Antibody variants against a DUF1653 domain-containing protein

Target, from the Patescibacteria group: MKSLEIGAVYRHYKGTKVKVLFEAIQSETKEHLVIYMHLEDGIIWARPKHMFLENIILDGKEIERFEKIEQEILIKPR

Starting antibody Fv: VH: QVQLVQSGAEVKKPGSSVKVSCKASGYTFNNRMISWVRQAPGQGLEWIGGIRPLVEFAVYNAKFQGRVTITVDKSTTTAYMELSSLRSEDTAVYFCARIGGIKEGGGMDVWGQGTTVTVSS VL: DIQMTQSPSSLSASVGDRVTITCKASQSINDKLAWYQQKPGKAPKFLIYAASNRASGVPDRFSGSGSGTDFTLTISSLQPEDFATYFCQQSFDLPYTFGQGTKLEIK

Predicted structure:
């Protein structure tokens, strides 16, 4: 089972890029969520952790829904 | 009303740096990405980079990475863009712009008035 | 990077004319397309978002259409204040890229 790396940048299989900000617990369902930001517009989203880390089938091949990537992004810590 | 107000015009020599400010008002500064775009005389628009103030996470056009630093001061609701090692081709009007919400899909819904930066020897 | 190509580069038209400006992306950008109006010496003004939705305060004579790679901005009846330069911009992937612009001039 893949582990989530907080602070890492991932690419969705459709090409969008996200930065993982942290994990959360959905208060009603107790489901673990990944909280992440789309790099294209800065919007913050939540998704079940198992869905974030799962593989999908595309064109008969099993691929990662979100693939960790190295991105040249300058971050200013505060 | 939402407003972005930029610092005044700058005249710089090659090799120096410029830092442009963008004061935001009329909305929750931390909630929207601020983008920087430039326009050389008689030319089109070129995206430089942007920052999400809440998490202070900046993204850059690779063309400018290494020469550009984008920051915010959350206490004054001000974004900054600093461009170093200036060249004559950096002569342009520099705009800050707010990225819209989810429905606007990355469109820039509010723009600053622009800051003219002239680089000459 | 996703290249955005506008046509025509310039256009002469009269008050009351219907005009059409096109924008083509080098790959599919779904509906992640915005249009801006810019007058000389001014900042761009947000006109259309998500290919077809008018921004707040934009007159209904402006309409956008398209998805994928081919997009169109239409002004149904030109007014004197519509003479400006128009830019498209994709927000599907970083870096954001703009078309080169279309200058709309009075005939």
């Amino acid at each position: 089972m893949k582990s989530l790396e907080i602070g890492a940048v991932y690419r969705h299989y459709k090409g969008t890029k996200v930065k993982v900000l942290f994990e959360a617990i959905q208060s009603e369902t107790k489901e673990h969520l990944v909280i992440y930001m789309h790099l294209e517009d800065g919007i913050i989203w939540a998704r079940p952790k198992h869905m974030f880390l799962e593989n999908i089938i595309l064109d008969g091949k099993e691929i990662e829904r979100f693939e960790k990537i190295e991105q040249e992004i300058l971050i200013k810590p505060r | 009303q939402v407003q972005l107000v930029q610092s005044g015009a700058e005249v710089k020599k090659p090799g120096s740096s410029v830092k442009v400010s963008c004061k935001a008002s009329g909305y929750t500064f931390n909630n929207r990405m601020i983008s920087w775009v430039r326009q050389a005389p008689g030319q089109g628009l070129e995206w430089i980079g942007g920052i999400r103030p809440l998490v202070e996470f900046a993204v850059y056009n690779a063309k400018f990475q290494g020469r550009v630093t984008i920051t915010v001061d959350k206490s004054t609701t001000t974004a900054y863009m600093e461009l170093s090692s200036l060249r004559s081709e950096d002569t342009a009007v520099y705009f800050c712009a707010r990225i819209g919400g989810i429905k606007e899909g990355g469109g820039m819904d509010v723009w600053g008035q622009g800051t003219t930066v002239t680089v000459s020897s | 990077d996703i290249q955005m190509t506008q046509s025509p580069s310039s256009l002469s038209a009269s008050v009351g004319d219907r005009v059409t400006i096109t924008c083509k992306a080098s790959q599919s950008i779904n509906d992640k397309l915005a249009w801006y109006q810019q007058k000389p010496g001014k900042a761009p003004k947000f006109l259309i978002y998500a290919a077809s939705n008018r921004a707040s305060g934009v007159p209904d004579r402006f309409s956008g259409s398209g998805s994928g790679t081919d997009f169109t901005l239409t002004i149904s009846s030109l007014q004197p204040e519509d003479f400006a330069t128009y830019f498209c911009q994709q927000s599907f992937d970083l870096p954001y890229t703009f078309g080169q612009g279309t200058k709309l001039e009075i005939k």

The target site spans strands and loops, with hydrophobic Leu21, Met37, Leu39 and Ile44 near acidic Glu40 and Asp41. Numbering is sequential along each chain, not by an antibody scheme. All structures and effects on binding are computed, not measured. Each variant builds on the running best, initially the starting design.

Problem: Light-chain Ser91 (CDR-L3) grazes target Glu40. Does Ser91Glu reduce predicted affinity?

Solution: Yes, it seems to decrease. The antibody cannot be placed reliably, perhaps because the two glutamates repel.

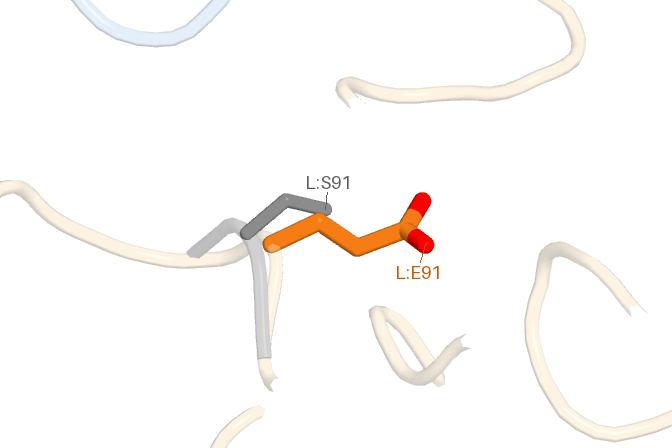
Light-chain Ser91Glu overlaid on the earlier pose, old side chain gray and new orange, with no target residue (blue elsewhere) close enough to draw. The close-ups each come from a single predicted structure, whose polar contacts are dashed; the text goes by what most predictions agree on, which may be fewer bonds.

Problem: Heavy-chain Phe57 (CDR-H2) contacts target Lys19, Met37, Leu39 and Ile75, while light-chain Tyr96 (CDR-L3) hydrogen-bonds to target Glu40's backbone. Classify Phe57Ile with Tyr96Val as affinity-enhancing, affinity-reducing or neutral.

Solution: Affinity-enhancing in prediction, and both carry forward. Ile57 keeps Lys19 and Met37, Val96 makes no stable contact, and heavy-chain Val59 gains target Leu39. Smaller side chains may let the surfaces settle together.

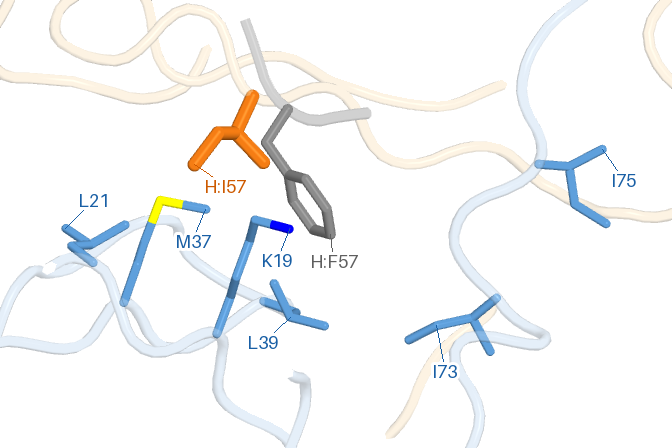
Heavy-chain Phe57Ile with target Lys19, Met37, Leu39 and Ile75.

Problem: Heavy-chain Arg52 (CDR-H2) lies against target Met37, Gly42 and Ile44, hydrogen-bonding to Gly42's backbone. Heavy-chain Gly101 (CDR-H3) and light-chain Ser91 brush target Ile43 and Glu40, respectively. Where does Arg52Ile with Gly101Ile and Ser91Val land relative to the running best?

Solution: Far below it, with no dependable modelled placement. Isoleucine's side chain cannot make that hydrogen bond, though any of the replacements could contribute.

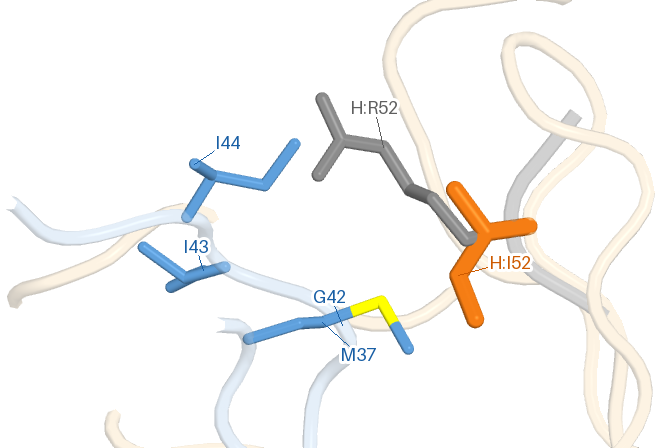
Heavy-chain Arg52Ile with target Met37, Gly42 and Ile44.

Problem: Heavy-chain Val59 (CDR-H2) rests on target Leu39, and heavy-chain Gly106 (CDR-H3) skims target Asp41. Does Val59Asn with Gly106Ser improve binding?

Solution: No, predicted binding is much worse. The arrangement becomes uncertain, and this pairing cannot separate the two effects.

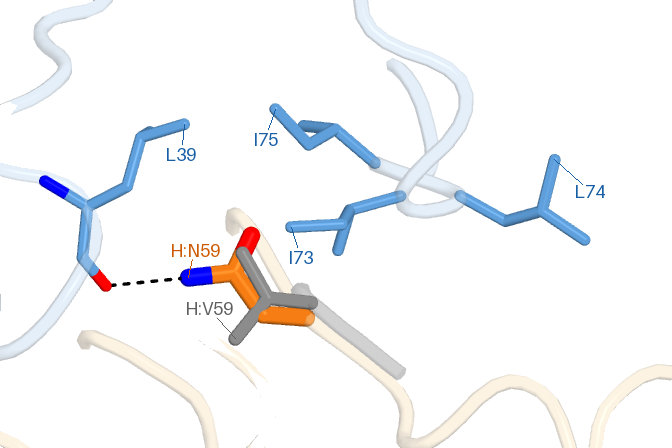
Heavy-chain Val59Asn with target Leu39, Ile73, Leu74 and Ile75.

Problem: Does heavy-chain Val59Asn alone, at that same contact with target Leu39, reduce predicted affinity?

Solution: Yes, it seems to fall sharply, again without a reliable placement. This replacement is damaging by itself, probably because a polar amide suits a hydrophobic patch poorly.

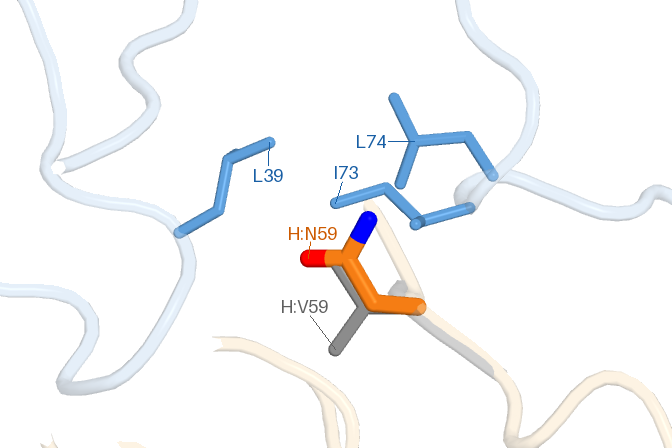
Heavy-chain Val59Asn overlaid on the earlier pose, with target Leu39, Ile73 and Leu74.

Problem: Heavy-chain Arg52 bonds to target Gly42, heavy-chain Leu54 (CDR-H2) grazes target Ile44, and heavy-chain Ile102 (CDR-H3) meets target Trp45. Is Arg52Tyr with Leu54Val and Ile102Tyr affinity-enhancing, affinity-reducing or neutral?

Solution: Affinity-reducing, as computed. Tyr102 keeps Trp45, Val54 has no lasting contact, and Tyr52 loses the hydrogen bond. The antibody shifts, gaining backbone bonds to target Leu74 and Lys76 but parting heavy-chain Val59 from target Leu39. The losses apparently outweigh the gains.

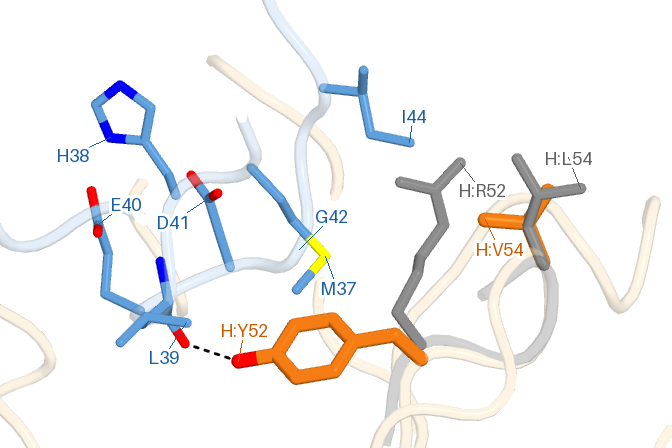
Heavy-chain Arg52Tyr and Leu54Val with target Met37, Gly42 and Ile44.

Problem: Heavy-chain Arg52 bonds to target Gly42, and heavy-chain Ile57 lies against target Lys19 and Met37. Where does Arg52Lys with Ile57Gln land relative to the running best?

Solution: Far below it, with no trustworthy predicted pose. Lysine retains the charge and can donate a hydrogen bond, so polar glutamine beside Met37 is the likelier cause.

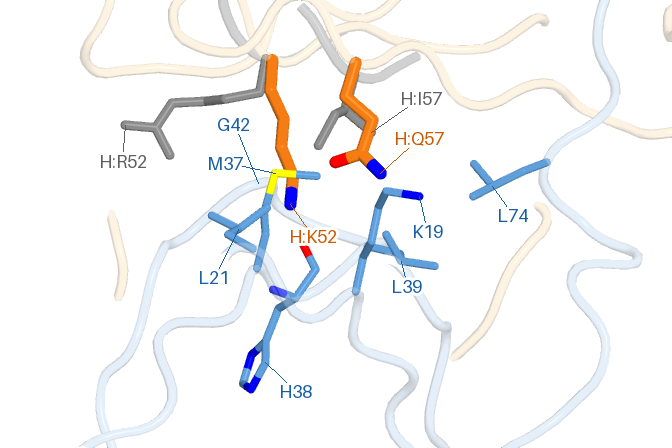
Heavy-chain Arg52Lys and Ile57Gln overlaid on the earlier pose, with target Lys19, Met37 and Gly42.

Problem: Heavy-chain Val55 (CDR-H2) lightly contacts target Leu21, Met37 and Ile44, while heavy-chain Ile99 (CDR-H3) presses against target Asp41. Does Val55Ile with Ile99Ser improve binding?

Solution: No, predicted binding worsens. Ile55 settles against Leu21, but Ser99 scarcely reaches Asp41, which may cost more than is gained.

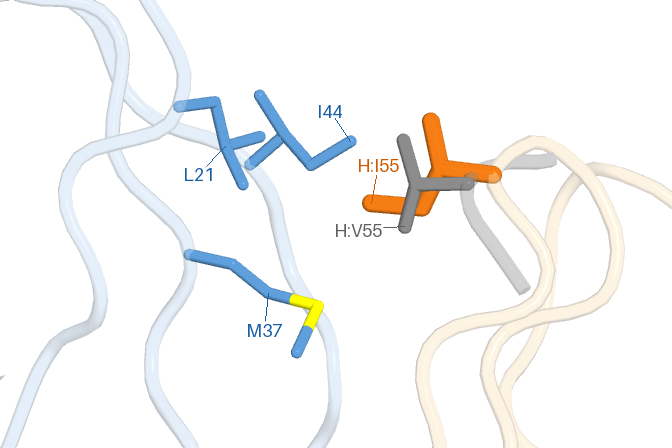
Heavy-chain Val55Ile with target Leu21, Met37 and Ile44.

Problem: Heavy-chain Ala58 (CDR-H2) brushes target Leu74, and heavy-chain Ile99 contacts target Asp41. Does Ala58Val with Ile99Thr reduce predicted affinity?

Solution: Yes, it seems to decrease. Val58 forms a backbone hydrogen bond with target Ile75 and Thr99 keeps Asp41, so the contacts leave the decline unexplained.

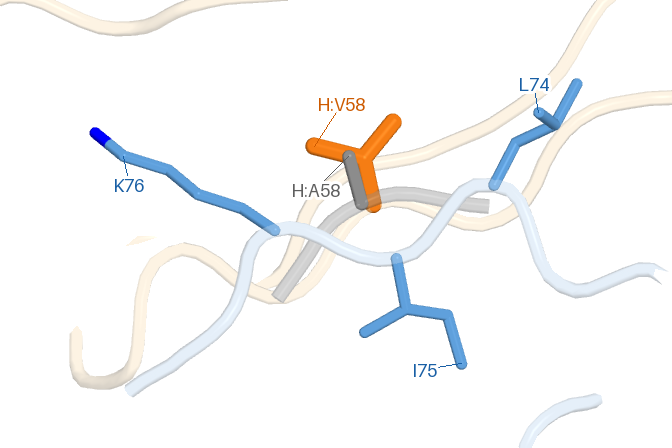
Heavy-chain Ala58Val with target Leu74, Ile75 and Lys76.

Problem: Classify heavy-chain Ala58Lys, at that same glancing contact with target Leu74, as affinity-enhancing, affinity-reducing or neutral.

Solution: Affinity-reducing, as modelled. Lys58 finds no steady partner, suggesting that a long charged side chain offers little here.

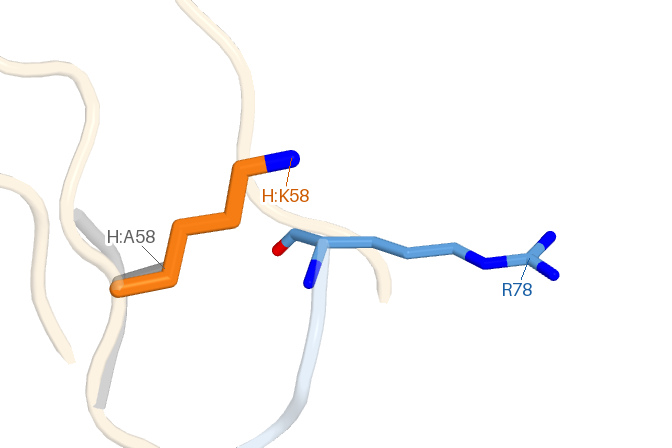
Heavy-chain Ala58Lys with target Arg78.

Problem: Heavy-chain Arg52 bonds to target Gly42. In CDR-L3, light-chain Phe92 grazes target Lys14, and light-chain Leu94 contacts target Leu39 and Glu40. Where does Arg52Lys with Phe92Arg and Leu94Phe land relative to the running best?

Solution: Above it in predicted binding, and all three carry forward. Lys52 keeps the Gly42 bond, Arg92 hydrogen-bonds to Lys14's backbone, and Phe94 meets target Leu39 and Ile73. The added bond may help, though its effect is not isolated.

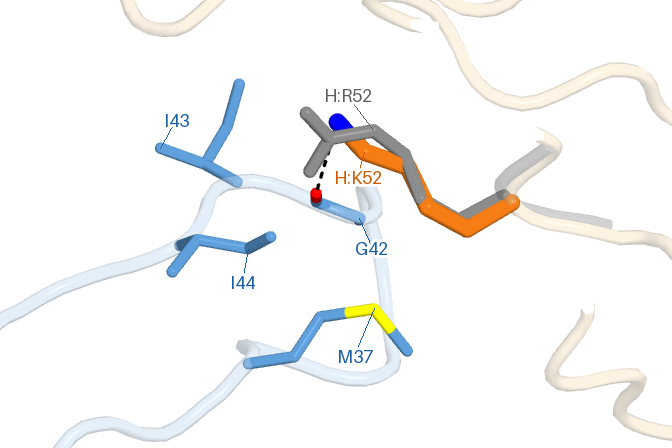
Heavy-chain Arg52Lys with target Met37, Gly42 and Ile44.

Problem: Heavy-chain Ile57 contacts target Lys19 and Met37, and heavy-chain Gly101 skims target Ile43. Does Ile57Leu with Gly101Leu improve binding?

Solution: No, predicted binding is much worse, and the pose is uncertain. Both variants that enlarge Gly101 fare badly, hinting that the loop needs glycine's size or flexibility, although neither changes it alone.

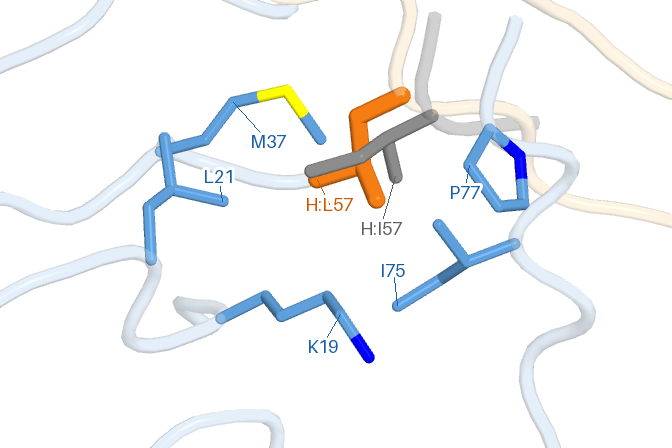
Heavy-chain Ile57Leu with target Lys19, Leu21 and Met37.

Problem: Heavy-chain Lys52 contacts target Met37 and bonds to target Gly42's backbone. Does Lys52Gln reduce predicted affinity?

Solution: No, it seems to increase, making this the running best. Gln52 preserves both interactions, and light-chain Lys32 gains a salt bridge with target Glu40. Position 52 apparently needs no charge to do its job.

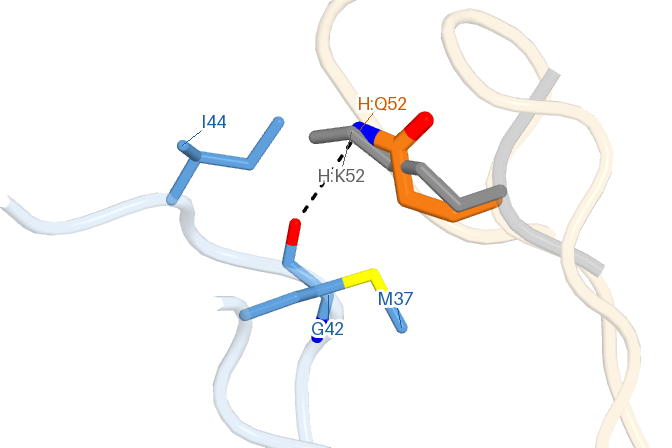
Heavy-chain Lys52Gln with target Met37, Gly42 and Ile44.

Problem: Light-chain Phe94 now touches target Leu39, Glu40 and Leu74, while light-chain Val96 lacks a stable partner. Is Phe94Leu with Val96Lys affinity-enhancing, affinity-reducing or neutral?

Solution: Affinity-enhancing in prediction, and both are kept. Leu94 retains Leu39 and Glu40, Lys96 hydrogen-bonds to Glu40's backbone, and heavy-chain Val59 regains Leu39. A positive donor plausibly suits this acidic loop.

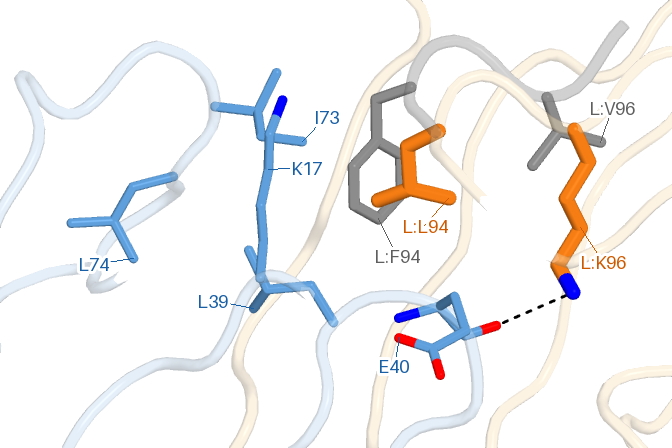
Light-chain Phe94Leu and Val96Lys with target Leu39, Glu40 and Leu74.

Problem: Heavy-chain Phe29 (CDR-H1) makes no consistent target contact, and heavy-chain Ile57 rests against target Lys19 and Met37. Where does Phe29Ser with Ile57Met land relative to the running best?

Solution: Below it, as computed. Met57 adds target Leu21 and Ile75, but heavy-chain Val59 loses target Leu39. That loss may matter, or Ser29, still without a target partner, may loosen its own loop.

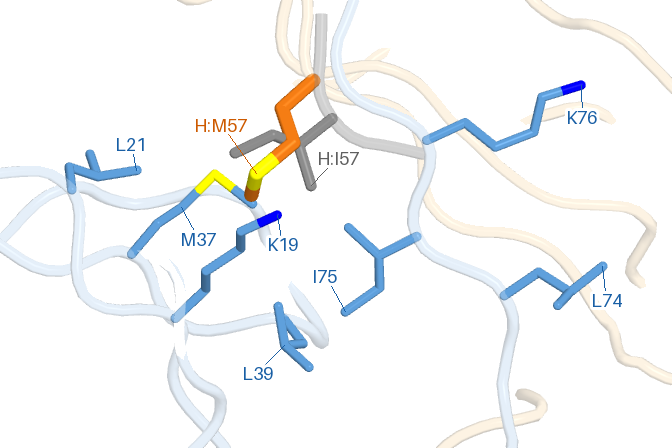
Heavy-chain Ile57Met with target Lys19, Leu21, Met37 and Ile75.

Problem: Heavy-chain Ile57 touches target Lys19 and Met37, and light-chain Ser91 grazes target Glu40. Does Ile57Asp with Ser91Tyr improve binding?

Solution: No, predicted binding worsens. Asp57 forms a salt bridge with Lys19 but loses Met37, Tyr91 only brushes Glu40, and heavy-chain Ile102 loses target Ile43. The charge pair may not repay the lost hydrophobic packing.

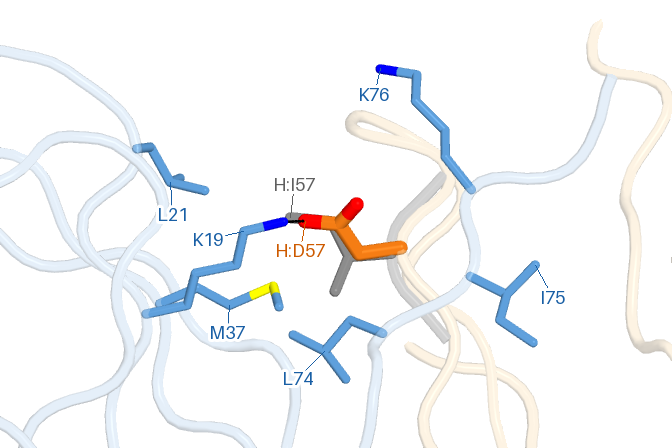
Heavy-chain Ile57Asp with target Lys19, Leu21 and Met37.

The overall best carries heavy-chain Arg52Gln and Phe57Ile with light-chain Phe92Arg and Tyr96Lys. It is predicted to bind far better than the start, through a confidently modelled interface.

Final sequence: VH: QVQLVQSGAEVKKPGSSVKVSCKASGYTFNNRMISWVRQAPGQGLEWIGGIQPLVEIAVYNAKFQGRVTITVDKSTTTAYMELSSLRSEDTAVYFCARIGGIKEGGGMDVWGQGTTVTVSS VL: DIQMTQSPSSLSASVGDRVTITCKASQSINDKLAWYQQKPGKAPKFLIYAASNRASGVPDRFSGSGSGTDFTLTISSLQPEDFATYFCQQSRDLPKTFGQGTKLEIK

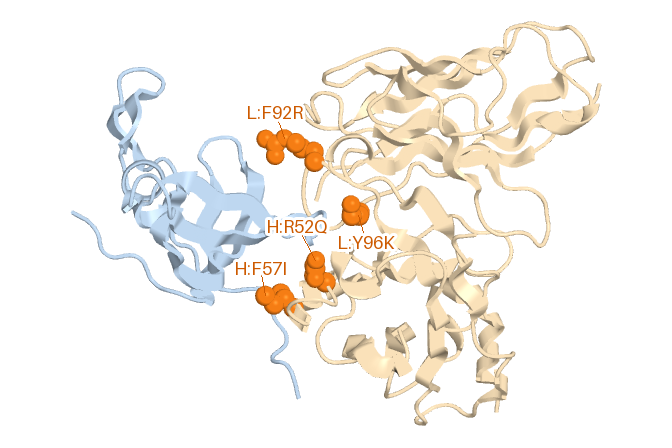
The final complex, target pale blue and antibody pale orange, with side chains that differ from the start as orange spheres.

The predictions favor compact hydrophobic packing: heavy-chain Ile57 against target Lys19 and Met37, and heavy-chain Val59 and light-chain Leu94 around target Leu39. Heavy-chain Met33, Ile99 and Ile102 extend that packing across target Asp41, Gly42, Ile43 and Trp45. They also favor side chains that donate hydrogen bonds to the target backbone: neutral heavy-chain Gln52 to Gly42, and basic light-chain Arg92 and Lys96 to Lys14 and Glu40, respectively.

Single replacements argue against heavy-chain Asn59, heavy-chain Lys58 and light-chain Glu91. Combined variants caution, less firmly, against enlarging heavy-chain Gly101 or making heavy-chain positions 57 and 99 polar. Extra contacts do not appear to pay when they disturb the packing on target Met37 and Leu39.